Antibody Fv variants against the UPF0125 protein CUN60_07530

The starting design is an antibody Fv that sits across the strands, loops and C-terminal helix of its target, the UPF0125 protein CUN60_07530 from Pseudomonadota. Nothing here is measured at the bench: every structure and every effect on binding is a model's prediction.

Target: MELIEIEVAFATPLLQKIIKLTVPTNTKITEAIQLSGIEKYFPGYELTNMPVGIFGKRQFETENYTLKAGDRIEIYRPLSKTPNQKRLERAKNK

Starting design: VH: QVQLVQSGAEVKKPGASVKVSCKAFGYTFTDYRIHWVRQAPGQGLEWVGWIDPRMNLANYAQKFQGRVTMTRDTSISTAYMELSRLRSDDTAVYYCARSDNDYGELDIWGQGTMVTVSS VL: DIQMTQSPSSVSASVGDRVTIACRASESVSNYLNWYQQRPGKAPQLLIYAADELESGVPSRFSGSGSGTDFTLTINSLQPEDFATYYCQQSYSRYDTFGGGTKLEIK

Structure prediction before any mutation:
């Protein structure tokens, strides 16, 4: 199996972690998060259940994404507002 | 009122650096990425990169790797772009603009900052 | 990088005309395609996001369509204030890219 190097990143105001790891090319985003061990640094967060993006683009169907060498999985801390709420607020502010 | 306000025009000599600021008003600064987009006189738009102020992570266009640094100060809701080793073809209007993390659309733009690089 | 090719580079049209502007990506960008209007001397403004979603406050005469590699922006019943340059932007890949722009001139 071909191996790729990727990163998994998460941050709170108090702690930021970027973990570099090597995984098989068929590894799913959720598996990569688990394999990284990043959850151990953030007790109280269920990081595998949180929204994720790859270099700033949200991945809505994580099961269907094929990781590429150099990808950075960015775990998004829950926002105070959902995307729909932000768009509704955006409309009101115009 | 949601808006982005940029620092004033700059005139620089080749080899110098410039740092442009972008202050956010009327929204939660850390909920959106800040992109930098430039436009040379009479030319189209060119993406420079973005910074995620929540994660303090940046992503730069390959053309600018090694010359650009994007930073932010969340206490004053301000993003910065610094471009080093300036040359005459860096003369452009530099815009900041925000996006959410869904489709990457740039819904609010700053007024632009003219950077002129001349000998 | 994904190249974005806009056509035409310029177009002249009359008030009331229907204008179509094309944007082609060198590889699929799914629906991560956004359109901007830039009036002379002004910052760009968002018109369309996610290929076909109209931004709040944008007149309904603007519409977007397409998916994958081929996208269009349509302006129905052109108005004098639509004189501007239009840009597409893909936000799919690690590196965003813009099309070269289409300048719309009113006859």
């Amino acid at each position: 199996m071909e191996l790729i190097e990727i990163e998994v990143a998460f941050a709170t105001p108090l702690l930021q972690k970027i973990i570099k790891l090597t995984v098989p090319t068929n590894t799913k985003i959720t598996e990569a998060i688990q394999l990284s061990g990043i959850e151990k640094y953030f007790p109280g967060y269920e990081l595998t259940n949180m929204p994720v993006g790859i270099f700033g683009k949200r991945q809505f169907e994580t099961e269907n994404y094929t990781l590429k060498a150099g990808d950075r999985i960015e775990i998004y801390r829950p926002l105070s507002k959902t995307p729909n709420q932000k768009r509704l607020e955006r409309a009101k502010n115009k | 009122q949601v808006q982005l306000v940029q620092s004033g025009a700059e005139v620089k000599k080749p080899g110098a650096s410039v740092k442009v600021s972008c202050k956010a008003f009327g929204y939660t600064f850390t909920d959106y990425r800040i992109h930098w987009v430039r436009q040379a006189p009479g030319q189209g738009l060119e993406w420079v990169g973005w910074i995620d102020p929540r994660m303090n992570l940046a992503n730069y266009a390959q053309k600018f790797q090694g010359r650009v640094t994007m930073t932010r100060d969340t206490s004053i809701s301000t993003a910065y772009m610094e471009l080093s080793r300036l040359r005459s073809d860096d003369t452009a209007v530099y815009y900041c603009a925000r996006s959410d993390n869904d489709y990457g659309e740039l819904d609010i733009w700053g007024q632009g900052t003219m950077v002129t690089v001349s000998s | 990088d994904i190249q974005m090719t806009q056509s035409p580079s310029s177009v002249s049209a009359s008030v009331g005309d229907r204008v179509t502007i094309a944007c082609r990506a060198s590889e699929s960008v799914s629906n991560y395609l956004n359109w901007y209007q830039q009036r002379p001397g002004k910052a760009p403004q968002l018109l369309i996001y996610a290929a076909d979603e109209l931004e709040s406050g944008v007149p309904s005469r603007f519409s977007g369509s397409g998916s994958g590699t081929d996208f269009t922006l349509t302006i129905n019943s052109l108005q004098p204030e639509d004189f501007a340059t239009y840009y597409c932007q893909q936000s799919y890949s690690r590196y965003d890219t813009f099309g070269g722009g289409t300048k719309l001139e009113i006859k």

Binder residues carry H: for the heavy chain or L: for the light chain, and target residues have no prefix. Numbering is sequential along each chain.

In CDR-H2, H:M55 and H:L57 lie against the target's strands, and H:R54 sits by R77. The loop from F55 to R58 meets H:R33, H:W50, H:N101 and the light chain. Along the helix, H:D31 reaches K86, while acidic residues of CDR-H3 and CDR-L2 pair with R87, R90 and nearby K94. This design is the first baseline, the running best from which each variant is made.

D to L at position H:31, in CDR-H1, is predicted to be harmful. The aspartate's backbone hydrogen-bonds to K86. The leucine variant cannot be placed reliably on the target, so its contacts offer no explanation.

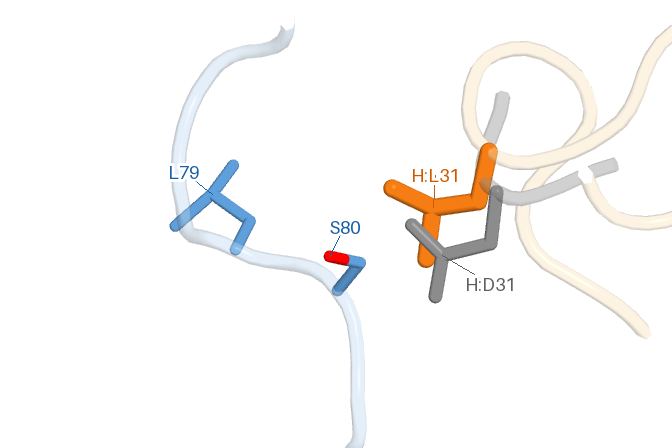
D to L at H:31 beside L79 and S80, with the old side chain gray, the new one orange and target residues blue. The close-ups each come from a single predicted structure, whose polar contacts are dashed; a bond that most other predictions lack is treated as absent in the text.

R to F at position H:54, in CDR-H2, gives a large predicted gain. The arginine hydrogen-bonds to the backbone of R77 but brings like charges together. Phenylalanine rests against A11, T12, P13 and R77, probably replacing repulsion with nonpolar contact. Elsewhere, H:D31 gains a salt bridge to R77 and H:L57 reaches A9 and E74, while H:D100 loses R90 and H:N101 loses R58 and Y76. This variant becomes the baseline.

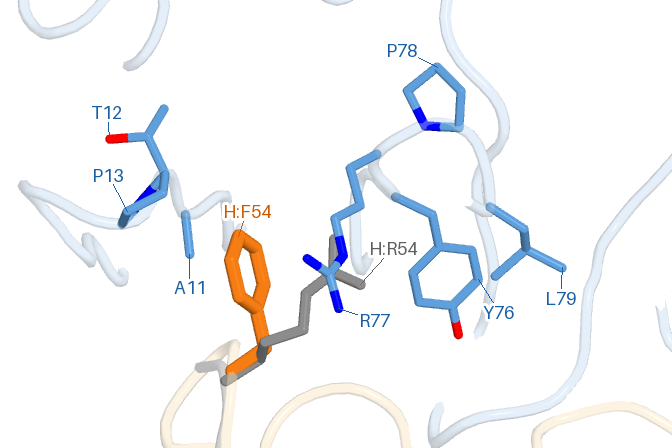
R to F at H:54, with A11 through P13 and Y76 through L79.

S to N at position L:93, in CDR-L3, is predicted to be harmless but no help. Either residue only grazes K57, and serine stays.

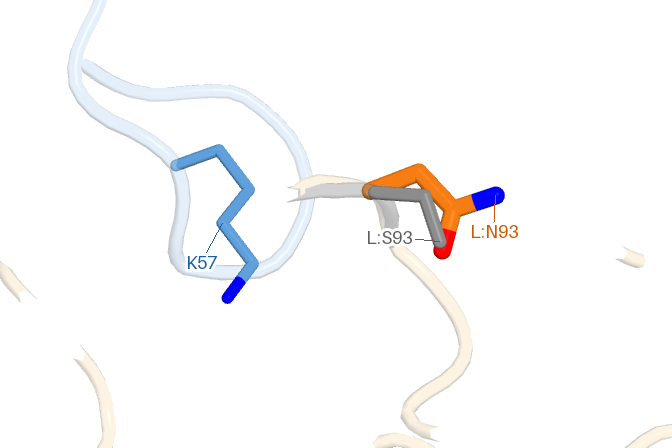
S to N at L:93, next to K57.

A to E at position H:58, D to E at H:100 and R to H at L:94 are together computed to be unfavorable. H:58 keeps its backbone hydrogen bond to R72, the longer H:E100 touches K86 and pairs with R90, and L:H94 meets I54 as well as F55. However, H:Y103 loses its packing against R87, as does L:E55 against R90. No single mutation can be blamed.

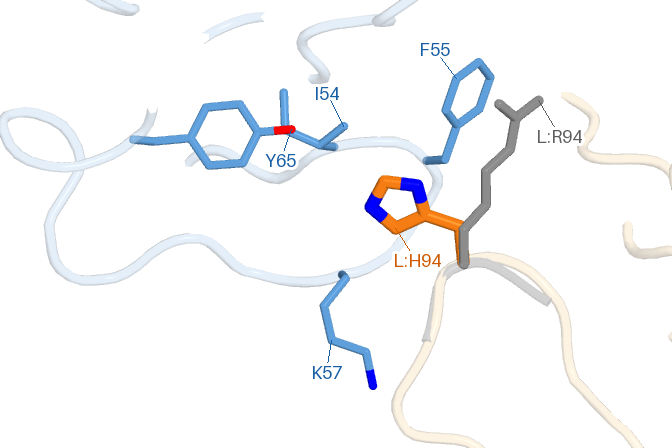
R to H at L:94, with I54, F55, K57 and Y65.

Combining D to I at position H:31, Y to N at L:92 and S to T at L:93 brings a large predicted loss. Isoleucine cannot keep the salt bridge to R77, and H:E105 loses its bridge to R87. Both light-chain positions only skim K57 in the baseline, which makes H:31 the likelier cause, though it is not isolated.

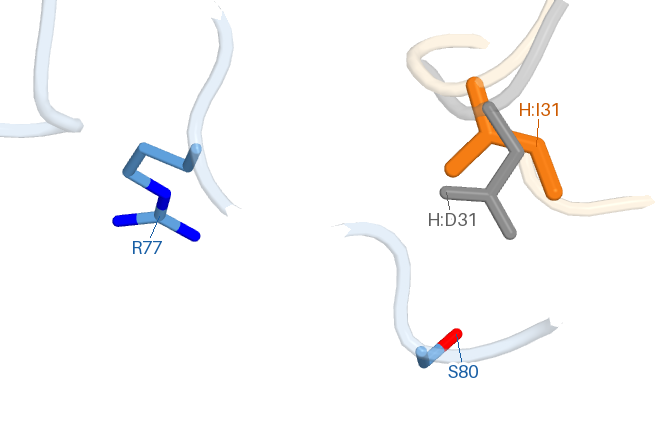
D to I at H:31, near R77 and S80.

R to N at position H:33, in CDR-H1, is far inferior by the score. Arginine lies against G56 and hydrogen-bonds to its backbone, whereas the shorter asparagine hardly reaches it. H:M55 also slips from Y76, and H:L57 from A9 and E74. New hydrogen bonds from H:F54 and H:N101 apparently do not make up the difference.

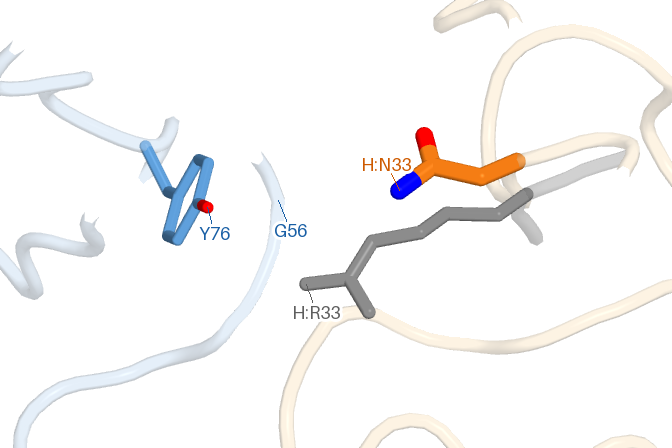
R to N at H:33, with G56 and Y76.

Within CDR-H3, D to N at position H:100, D to E at H:102 and E to D at H:105 are predicted to be very harmful as a set. H:N100 and H:E102 touch P83, but H:102 loses its salt bridge to R87, and H:105 keeps R87 while losing R90. L:E55 also parts from K94. This suggests that an acid's reach matters along with its charge.

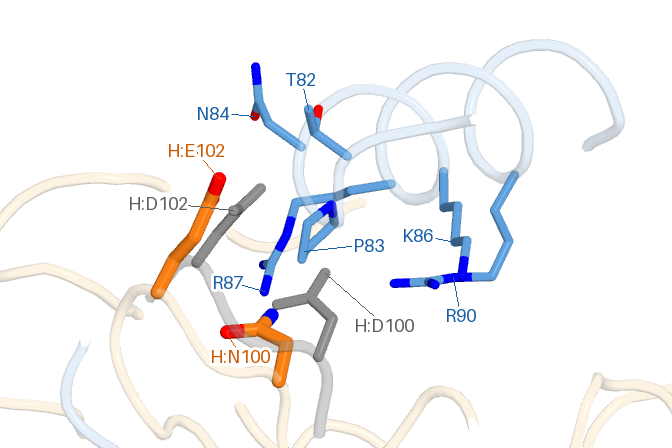
D to E at H:102 and D to N at H:100, near P83, K86, R87 and R90.

A variant with Y to T at position H:103, E to A at H:105 and R to K at L:94 is computed to be strongly unfavorable. Lysine preserves the contact with F55, but threonine gives up the tyrosine's contact with R87, and alanine removes the salt bridges to R87 and R90. A weaker predicted hold on the helix is a plausible cause, even though H:D100 picks up R90.

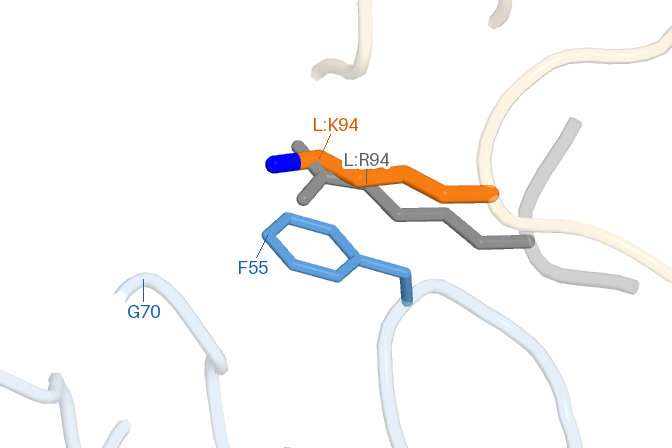
R to K at L:94, with F55 and G70.

R to N at position H:33, now with A to T at H:58 and L to E at H:106, is about level by the score. The hydrogen bond from H:33 to G56 is again lost, H:T58 keeps the backbone bond to R72, and neither residue at H:106 makes a lasting contact. This time H:M55 and H:L57 keep their packing, which may be why asparagine is tolerated. Which companion mutation compensates is unresolved, and the baseline stands.

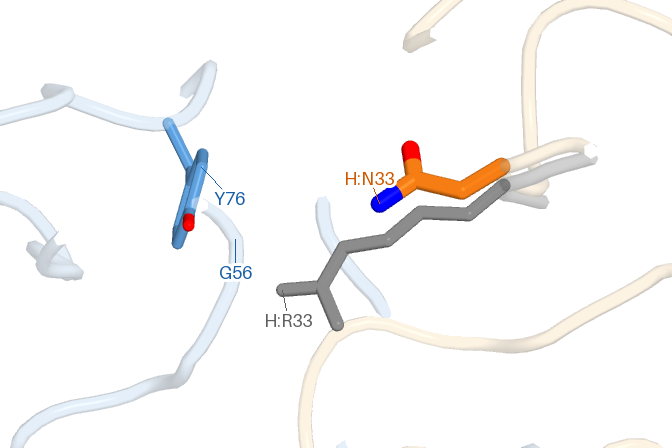
R to N at H:33 in the combined variant, beside G56 and Y76.

D to T at position H:31, E to D at H:105 and D to E at H:107 produce a large predicted loss. The exchanged acids keep their salt bridges to the helix, while threonine loses the one to R77. Suspicion again falls on H:31, although H:Y103 and L:E55 also lose packing against the helix.

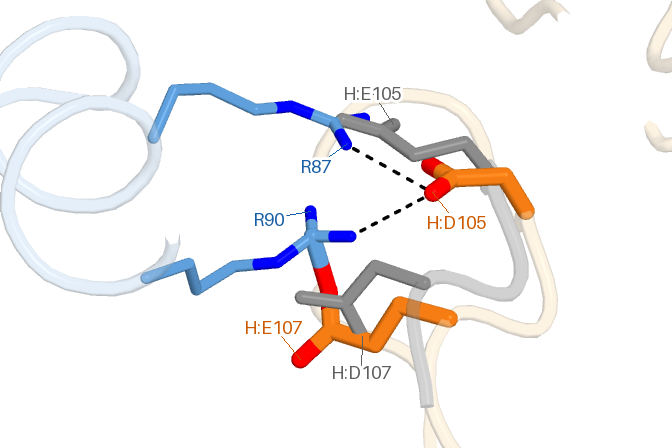
D to E at H:107 and E to D at H:105, with R87 and R90.

Together, D to T at position H:31, F to Q at H:54 and N to E at H:59 are far inferior by the score. Glutamine hydrogen-bonds to R77 and the backbone of A11, and H:E59 pairs with R72. Yet the H:31 salt bridge and the aromatic ring are gone, and H:M55 leaves A9, F10 and A11. The added polar contacts seem a poor substitute.

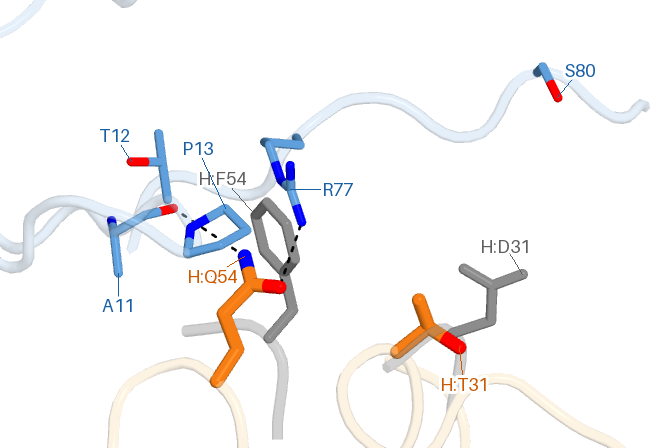
F to Q at H:54 and D to T at H:31, with A11, T12, P13, R77 and S80.

G to Y at position H:104, in CDR-H3, is predicted to be helpful. Glycine makes no consistent contact, whereas tyrosine lies along K57 and hydrogen-bonds to the backbone of R58, probably filling unused space beside that loop. H:D100 gains a salt bridge to R87, while H:Y103 and L:E55 lose packing against the helix. The baseline now carries H:F54 and H:Y104.

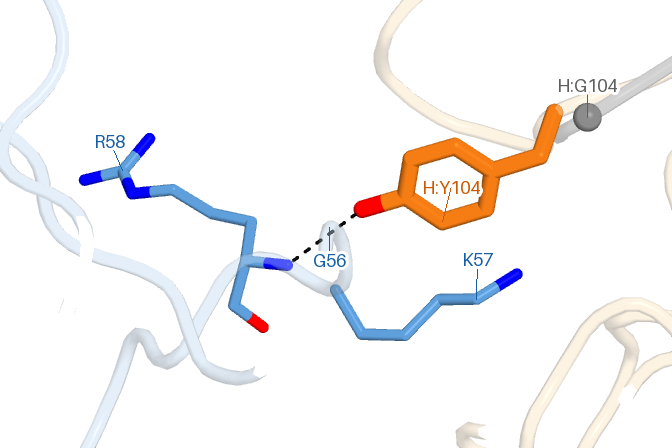
G to Y at H:104, beside G56, K57 and R58.

R to T at position H:33, M to E at H:55 and S to D at L:91 are computed to be highly unfavorable. In the baseline, these positions contact G56, the patch of A9, F10, A11 and Y76, and K57, respectively. A charge on that largely nonpolar patch could be costly, but the variant's placement is too uncertain to tell.

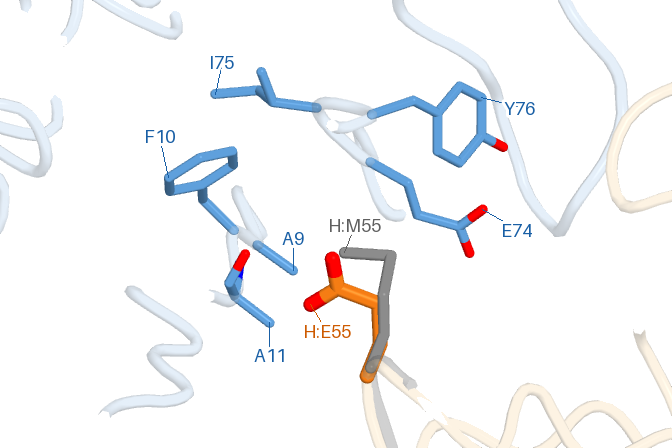
M to E at H:55, laid onto the baseline's pose, with A9 through A11 and E74 through Y76.

E to N at position L:53, in CDR-L2, leaves the prediction essentially unchanged. Neither side chain engages the target steadily, and the mutation is not kept.

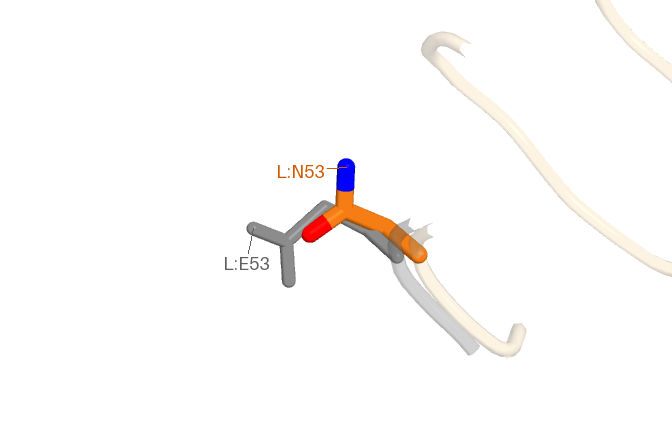
E to N at L:53, with no target residue near enough to draw.

Y to D at position H:103 is computed to be neutral. Tyrosine only brushes R87, and aspartate forms a salt bridge with it, but H:D102 loses its own. The arginine appears simply to change partners, and tyrosine stays.

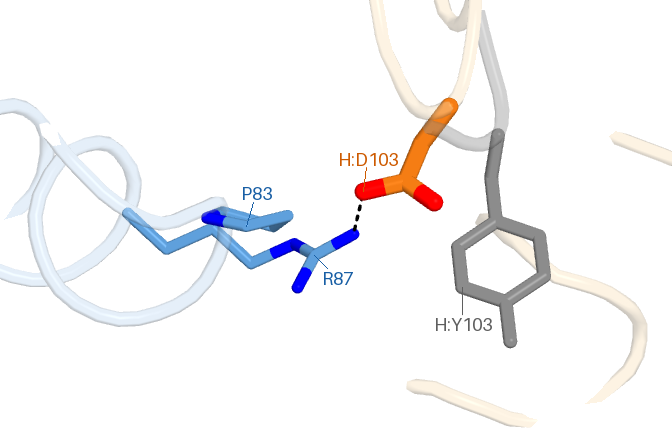
Y to D at H:103, with P83 and R87.

A to T at position H:58, D to V at H:100 and N to D at H:101 are jointly superior by the score. H:T58 retains the backbone bond to R72. Valine trades a salt bridge with R87 for nonpolar contact with P83, and H:D101 turns a glancing contact with K86 into a salt bridge. L:E55 settles against R90 again. The credit cannot be divided, and all three enter the baseline.

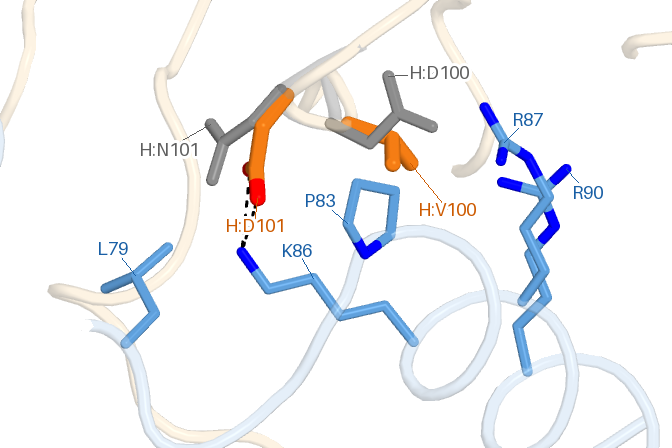
D to V at H:100 and N to D at H:101, with L79, P83, K86, R87 and R90.

The best design overall carries H:F54, H:T58, H:V100, H:D101 and H:Y104. It is far superior to the start by the score, and its interface is predicted with confidence.

Final design: VH: QVQLVQSGAEVKKPGASVKVSCKAFGYTFTDYRIHWVRQAPGQGLEWVGWIDPFMNLTNYAQKFQGRVTMTRDTSISTAYMELSRLRSDDTAVYYCARSVDDYYELDIWGQGTMVTVSS VL: DIQMTQSPSSVSASVGDRVTIACRASESVSNYLNWYQQRPGKAPQLLIYAADELESGVPSRFSGSGSGTDFTLTINSLQPEDFATYYCQQSYSRYDTFGGGTKLEIK

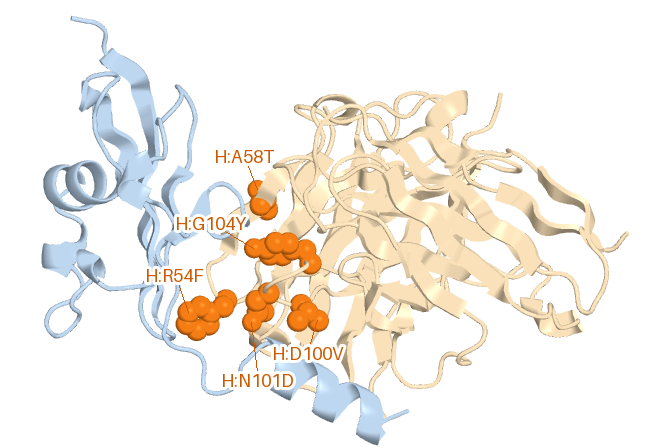
The whole final complex, with the target pale blue, the binder pale orange and side chains that differ from the start as orange spheres.

Against this target, the predictions favor acids facing the basic residues: H:D31 at R77, H:D101 at K86, H:D102 and H:E105 at R87, and H:E105, H:D107 and L:E55 around R90. They favor nonpolar side chains by the strands, with phenylalanine at H:54 alongside H:M55 and H:L57, and they accept valine at H:100 against P83. On the loop from F55 to R58, they favor tyrosine at H:104, with H:W50 and H:R33 holding G56, although the arginine is replaceable in one combination.

The predictions argue against a positive charge at H:54, and against variants that remove the acid at H:31 or H:105 or pull H:M55 off its patch. An extra salt bridge is no assurance of a predicted gain when it displaces an existing one or comes with lost packing.